Interviewer: The binder covers a surface of the 50S ribosomal protein L7ae, from Eubacteriales, where helices flank an exposed strand and its adjoining loop.

The target sequence is: MKVKLINDKFLSLLGLCQKAGKMISGSMQCESAVRSGKVHLLIISEEASEATIDEFTHLCTNRNIPLIITGDKDELGSAIGKHSRTLLAVSDPVFKKLLLKKYQEIQHGGDR

The starting minibinder is: GPELSPEISEAAAQQVRRQFPNSQIVSFRLMRELPDPEAERRGKRRYLVEVTFKDEDGDLFTIAVAVAVPVQ

The two are predicted to dock like this:
């Protein structure tokens, strides 16, 4: 893990996605959703185990699902009003693009 | 840590293009090697690569992709 770059706007988007019914969380639920073609973006916590990263990068690569690795488990869980979460699966293409744009801004030091 | 090679960057670019057709690659960041004993038995190593690219609308994105490449 080199750098953790999460800000309030990214976390707020996660919360909005959950409120809209477009967020799936939990290892079994995320795996099932990826395999059934419901997932547009997978978010993996930086604290995820090697086994979890290996499993989900394999699943997503084979299905051409974009993924990002960011955030600690407590931040991700709290953003959607839950306890610690290792995986968040976004089931909506509009939220996918919004989250990816915000994530890129974090990676580049928030040009804004 | 492992170094970014032309084989790794080309594989990562191909994966990004499968996920985002017509993308223009801007940069790569090798994050780490992913242990994969089955790939290693086939003479390959897996890597996690962060790729920054522009989509067809000119919007900039960054994602992570996993790629397997032959060991030299």
């Amino acid at each position: 893990m080199k750098v953790k770059l999460i800000n309030d706007k990214f976390l707020s988007l996660l919360g909005l996605c959950q409120k809209a019914g477009k967020m799936i969380s939990g290892s079994m639920q995320c795996e099932s959703a990826v395999r059934s073609g419901k997932v547009h973006l997978l978010i993996i916590s930086e604290e995820a185990s090697e086994a979890t990263i290996d499993e989900f990068t394999h699943l997503c690569t084979n299905r051409n699902i974009p993924l990002i690795i960011t955030g600690d488990k407590d931040e991700l869980g709290s953003a959607i009003g839950k306890h610690s979460r290792t995986l968040l699966a976004v089931s909506d293409p509009v939220f996918k693009k919004l989250l990816l744009k915000k994530y890129q801004e974090i990676q580049h030091g928030g040009d804004r | 840590g492992p170094e970014l090679s032309p084989e790794i960057s080309e594989a990562a670019a191909q994966q990004v293009r499968r996920q985002f057709p017509n993308s223009q690659i801007v940069s790569f960041r090798l994050m780490r090697e992913l242990p994969d004993p089955e790939a290693e038995r086939r003479g390959k190593r897996r890597y996690l690569v962060e790729v920054t690219f522009k989509d067809e609308d000119g919007d900039l994105f960054t994602i992570a992709v996993a790629v397997a490449v032959p060991v030299q």

How do they fit together?

Designer: The structures and effects described here all come from prediction, with no binding measured. The binder's third strand meets the target's strand through a backbone hydrogen bond from binder Ala64 to target Leu67. Around it, the target offers nonpolar Pro66, Ile69 and Leu100, charged Asp54, Lys97 and Lys101, and polar groups such as Asn64.

Interviewer: With the starting design as the current lead, what does Leu34→Tyr/Thr62→Met do?

Designer: It comes out behind in the prediction. Tyr34, in a loop, only grazes the target, as leucine does, and Met62 keeps threonine's packing against target Tyr103 and Gln107. However, hydrogen bonds disappear from binder Arg46 to target Thr57 and from binder Glu50 to target Gln107. Either replacement could be responsible.

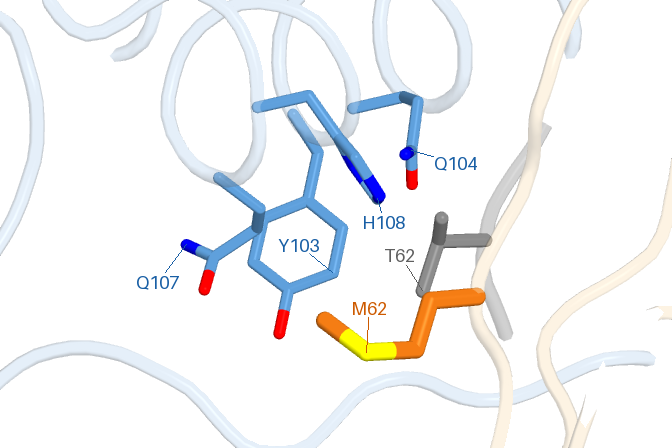
Thr62→Met near target Tyr103, Gln104 and Gln107, with the old side chain gray, the new one orange and target residues blue. Dashes in these pictures mark polar contacts in a single prediction; only those that persist from model to model count as bonds in the text.

Interviewer: What about Phe61→Val, in the third strand?

Designer: That is a large predicted loss. Phenylalanine lies against target Lys97, Leu100 and Lys101, whereas valine reaches only Leu100. Lysine's long carbon chain offers a nonpolar surface, and valine is probably too short to cover it.

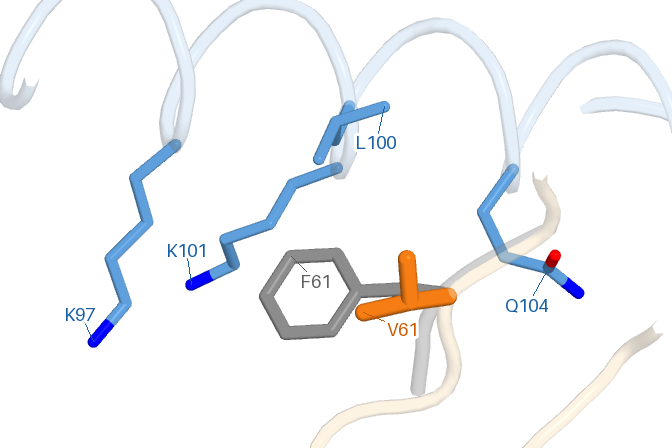
Phe61→Val beside target Lys97, Leu100 and Lys101.

Interviewer: And Gln15→Met, in the binder's first helix?

Designer: The modelled interaction gets much weaker. Glutamine hydrogen-bonds to target Asn64 and the backbone of target Thr61, while methionine merely rests against Thr61. The side chains are similar in size, so the missing amide is the likely cause.

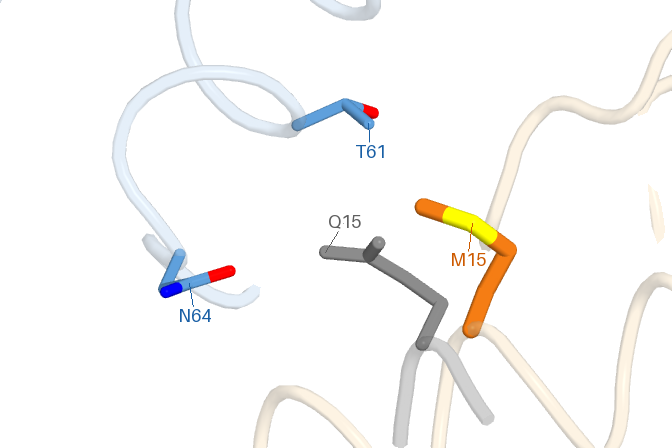
Gln15→Met beside target Thr61 and Asn64.

Interviewer: How does Phe20→Val fare in the loop after that helix?

Designer: It is expected to hurt. The ring covers target Pro66 and Leu100, but valine makes no lasting contact, and binder Gln19 also slips off Pro66. Reaching this nonpolar patch seems to take a large side chain.

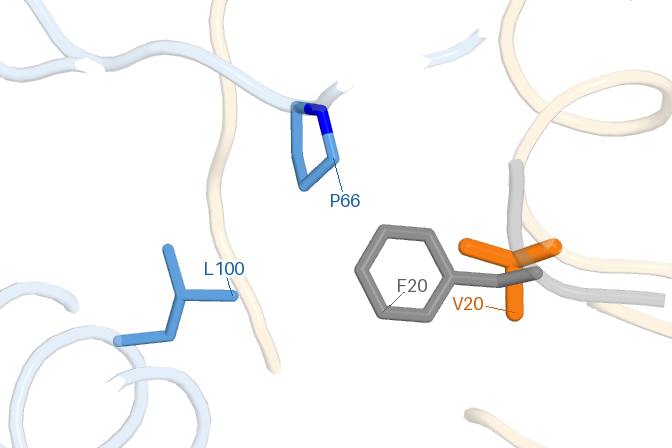
Phe20→Val beside target Pro66 and Leu100.

Interviewer: What happens with Arg32→Gln, in the first strand?

Designer: The prediction is essentially unchanged. Arginine only brushes target Glu50 and Ile53, so there is apparently little to lose when glutamine falls out of contact. The current lead keeps Arg32.

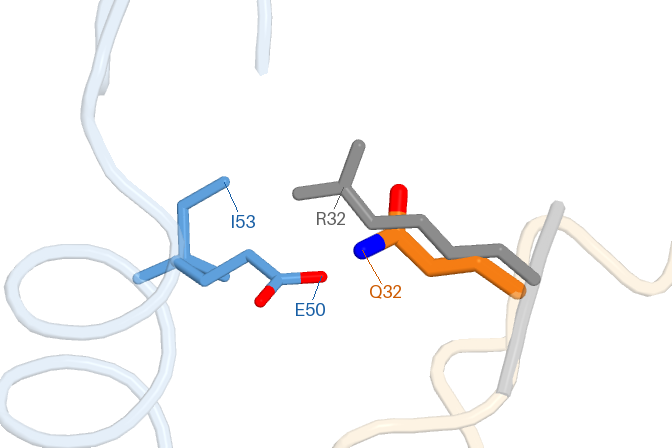
Arg32→Gln near target Glu50 and Ile53.

Interviewer: And the pair Asp57→Glu/Thr62→Gln?

Designer: Together they give a predicted loss. Glu57 preserves the loop's salt bridge to target Lys97. Gln62 still touches target Gln107 but leaves Tyr103, and binder Glu50 loses its hydrogen bond to Gln107. That points toward position 62, though the variant doesn't separate the replacements.

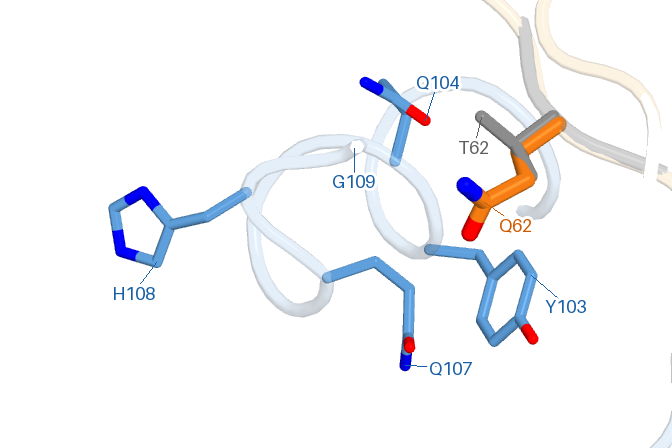
Thr62→Gln near target Tyr103, Gln104 and Gln107.

Interviewer: What about Arg18→Glu/Gln19→Val, in the first helix?

Designer: This variant comes out far behind in the prediction. In the current lead, Arg18 skims target Asn64, and Gln19 lies against Asn64 and Pro66. Reversing a charge and introducing valine, a poor helix former, might unsettle this region, but the binder has no reliable placement from which to judge.

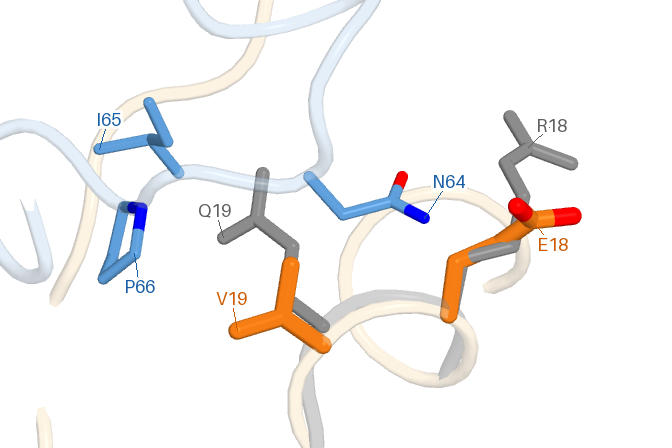
Arg18→Glu/Gln19→Val near target Asn64, Ile65 and Pro66.

Interviewer: How does Leu48→Ala do in the second strand?

Designer: It is expected to hurt badly. Leucine sits against target Ile69, and with alanine the model cannot settle on how the binder docks. Removing so much nonpolar bulk could deprive Ile69 of its cover or loosen the binder's own fold.

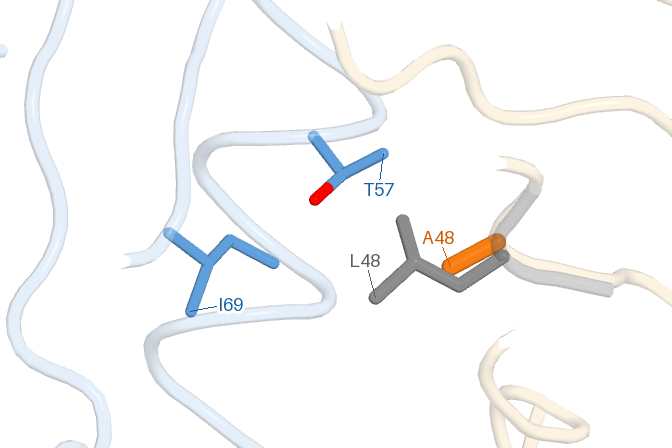
Leu48→Ala near target Thr57 and Ile69.

Interviewer: And Arg18→Asp alone?

Designer: The modelled interaction weakens. Either side chain hardly touches target Asn64, but with aspartate, binder Gln15 loses its hydrogen bonds to target Thr61 and Asn64. The effect looks indirect: aspartate suits helices poorly and may shift Gln15, one turn away.

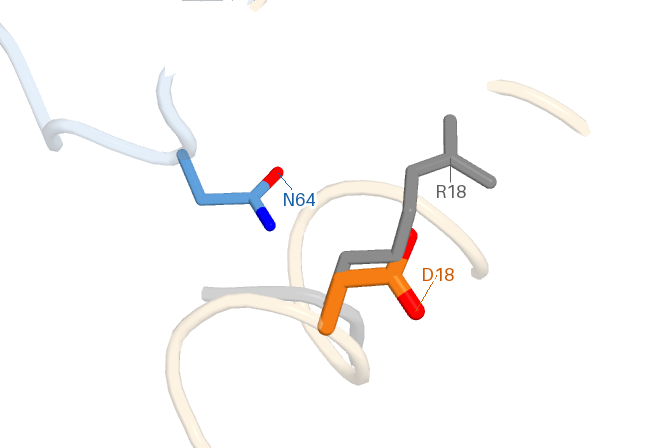
Arg18→Asp near target Asn64.

Interviewer: What does Phe61→Arg do?

Designer: It brings a large predicted loss. The ring's packing on target Lys97, Leu100 and Lys101 gives way to an uncertain docking arrangement. Arginine has length, but its positive charge is presumably unwelcome between lysines.

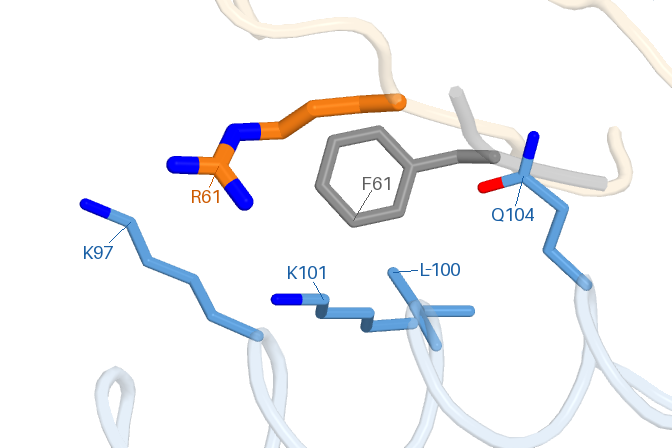
Phe61→Arg near target Lys97, Leu100 and Lys101.

Interviewer: And the binder's Glu50→Tyr, in the second strand?

Designer: That comes out behind in the prediction. Glutamate hydrogen-bonds to target Tyr103 and Gln107, whereas tyrosine only grazes them and Ile69. Binder Thr62 loses its packing there too, suggesting that the ring both gives up polar bonds and disturbs a neighbor.

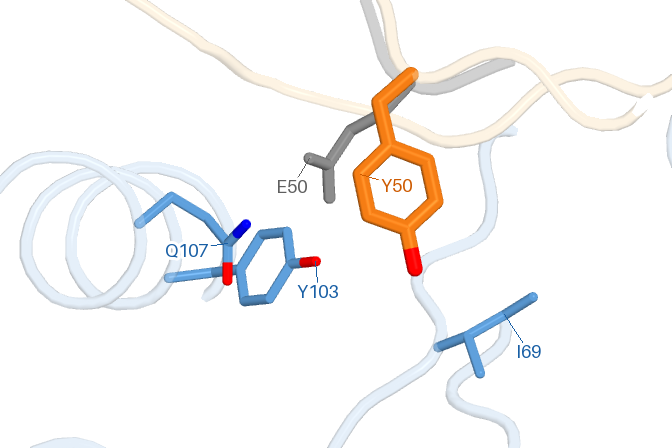
Binder Glu50→Tyr near target Ile69, Tyr103 and Gln107.

Interviewer: How about Lys54→Arg/Phe61→Leu?

Designer: The modelled interaction gets much stronger, and this variant becomes the current lead. Position 54, in the second strand, has no steady target contact before or after. Leu61 keeps the packing on target Lys97, Leu100 and Lys101, and binder Asp59 now also nestles against those lysines. Binder Gln19 leaves target Pro66, and binder Thr62 leaves target Gln107. Leucine may fill the site while giving Asp59 room, but neither replacement is tested alone, so the credit can't be assigned.

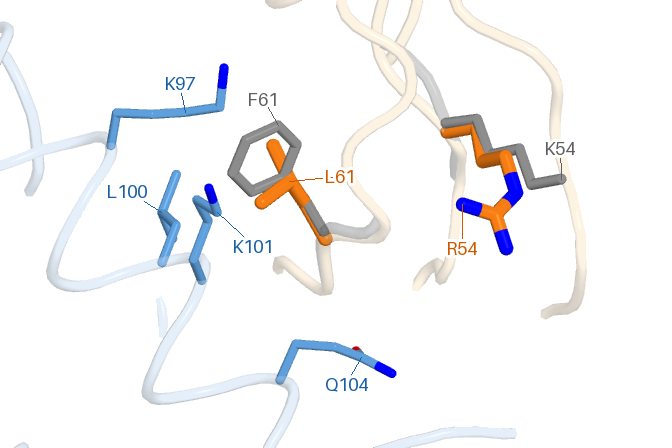
Lys54→Arg/Phe61→Leu, with target Lys97, Leu100 and Lys101.

Interviewer: On that new lead, what does Asp59→Glu do in the third strand?

Designer: It is expected to hurt. Aspartate forms salt bridges with target Lys97 and Lys101. Glutamate still packs against them but bridges only to Lys101, while binder Gln19 regains target Pro66. The extra carbon probably misplaces the charge.

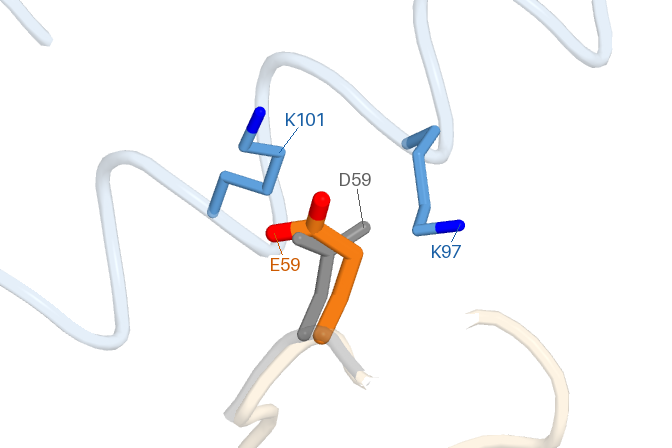
Asp59→Glu beside target Lys97 and Lys101.

Interviewer: And Gln15→Lys?

Designer: The predicted loss is large. Lysine leans on target Thr61 and gives up the hydrogen bond to Asn64. A salt bridge appears between binder Arg32 and target Glu50, but hydrogen bonds vanish from binder Arg46 to target Thr57 and from binder Thr62 to target Gln104. As with methionine, length seems no substitute for the amide.

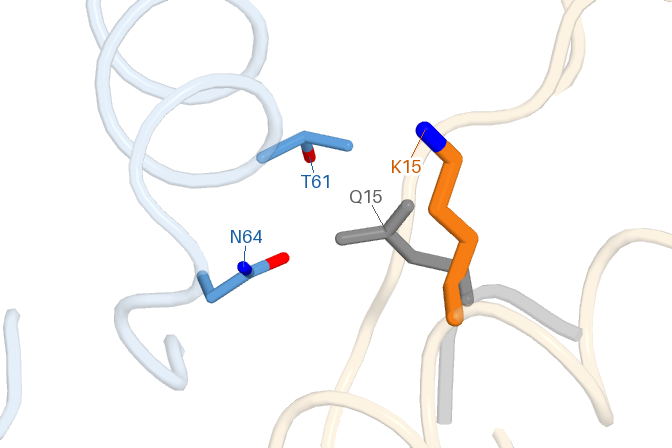
Gln15→Lys beside target Thr61 and Asn64.

Interviewer: What about Asp59→Tyr?

Designer: The modelled interaction gets weaker. Tyrosine lies against target Lys101 but cannot replace aspartate's salt bridges, a likely reason for the loss. Contacts shift farther away too: binder Leu34 meets target Asp54, while binder Leu48 leaves target Ile69.

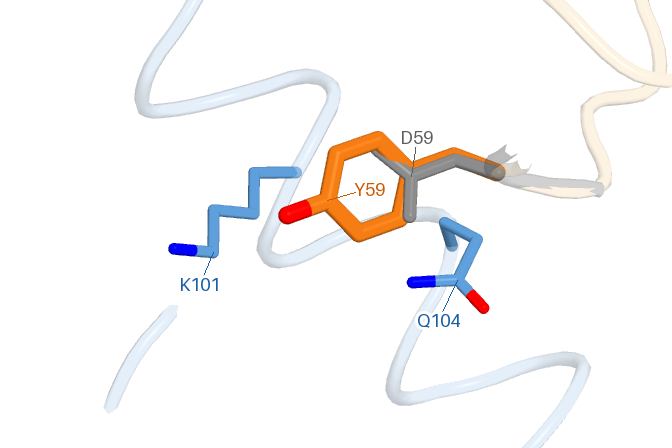
Asp59→Tyr near target Lys101 and Gln104, with the old binder laid onto the new pose.

Interviewer: And Asp59→Pro?

Designer: It falls far behind in the prediction. Proline holds no steady contact with the target's lysines, and binder Asp55 and Asp57 lose their salt bridges to Lys97 as well. Besides removing a charge, proline constrains the backbone, which may distort this whole acidic turn.

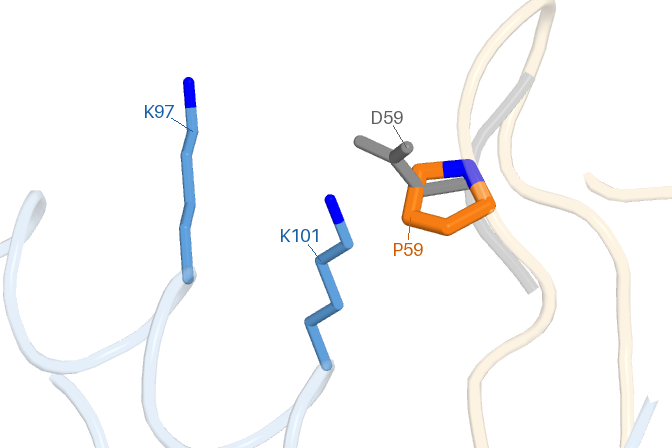
Asp59→Pro near target Lys97 and Lys101.

Interviewer: How does Arg18→Leu/Leu61→Ile fare?

Designer: The pair is expected to hurt considerably. Leu18, like arginine, scarcely reaches target Asn64, and binder Gln15 loses its hydrogen bond there. Ile61 retains target Lys97 and Leu100 but misses Lys101, and binder Ile63 leaves Leu100. Like valine, isoleucine branches close to the backbone and may fit poorly, although the helix replacement could matter as much.

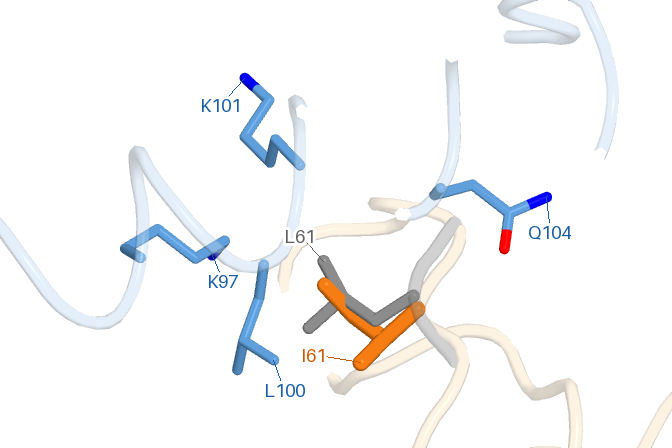
Leu61→Ile beside target Lys97, Leu100 and Lys101.

Interviewer: What about Gln15→Lys/Thr62→Pro?

Designer: Together they make the modelled interaction far weaker. Lys15 forfeits the hydrogen bond to target Asn64 and just grazes Thr61. Pro62 rests against target Tyr103 and Gln104 without threonine's hydrogen bond to Gln104, and binder Phe20 leaves target Pro66 and Leu100. Proline generally disrupts strands, but Gln15→Lys alone is already a large predicted loss, so proline's share is unclear.

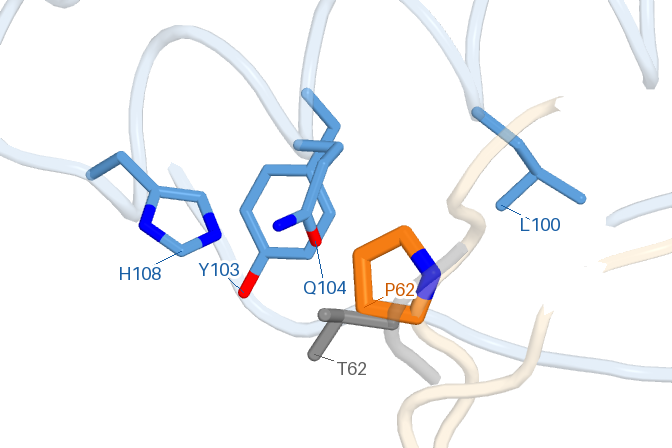
Thr62→Pro near target Leu100, Tyr103 and Gln104.

Interviewer: And Ile63→Thr, in the third strand?

Designer: That is a predicted gain, and it joins the current lead. Isoleucine packs against target Pro66 and Leu100, whereas threonine hydrogen-bonds to the backbone of target Leu67. Binder Gln19 returns to Pro66 and binder Glu50 settles against target Tyr103. Meanwhile, Leu61 leaves target Lys97, and Thr62 trades its hydrogen bond to target Gln104 for packing. Threonine suits strands, and its hydroxyl plausibly helps by satisfying the target's exposed backbone.

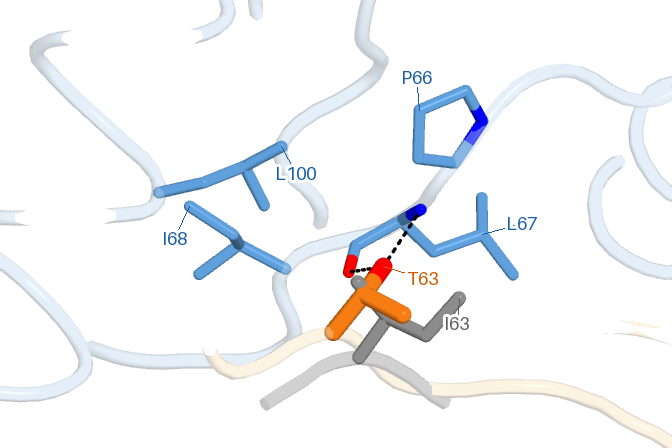
Ile63→Thr beside target Pro66, Leu67 and Leu100.

Interviewer: Which design is best overall?

Designer: The one carrying Lys54→Arg/Phe61→Leu/Ile63→Thr. It comes out far ahead of the start in the prediction, with a confidently modelled interface.

Its sequence is: GPELSPEISEAAAQQVRRQFPNSQIVSFRLMRELPDPEAERRGKRRYLVEVTFRDEDGDLLTTAVAVAVPVQ

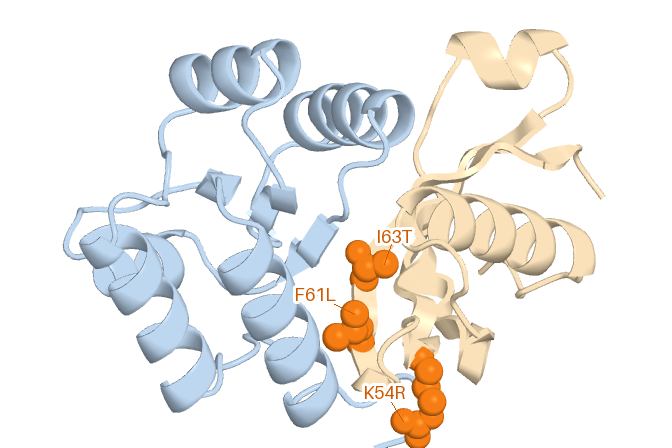
The final complex, with the target pale blue, the binder pale orange and side chains that differ from the start as orange spheres.

Interviewer: What does this target want from a binder?

Designer: The predictions favor a strand that grips the backbone of target Leu67, here through binder Ala64 and a small polar side chain, Thr63. Around it they favor nonpolar side chains with enough reach: binder Phe20 on target Pro66 and Leu100, Leu48 on target Ile69, and Leu61 on target Leu100 and Lys101. That leucine's predicted gain comes in company with Arg54.

They also favor well-placed polar groups: binder Gln15 for target Thr61 and Asn64, binder Glu50 and Thr62 facing target Tyr103, and binder Asp59 between target Lys97 and Lys101, supported by binder Asp55 and Asp57. Binder Arg46 keeps its salt bridge to target Asp54, though it is never varied.

The predictions argue against shrinking the nonpolar anchors, putting positive charge or valine at binder position 61, losing the amide at 15, and lengthening or neutralizing Asp59, especially with proline. Even a residue that hardly meets the target can matter, as aspartate at binder position 18 suggests.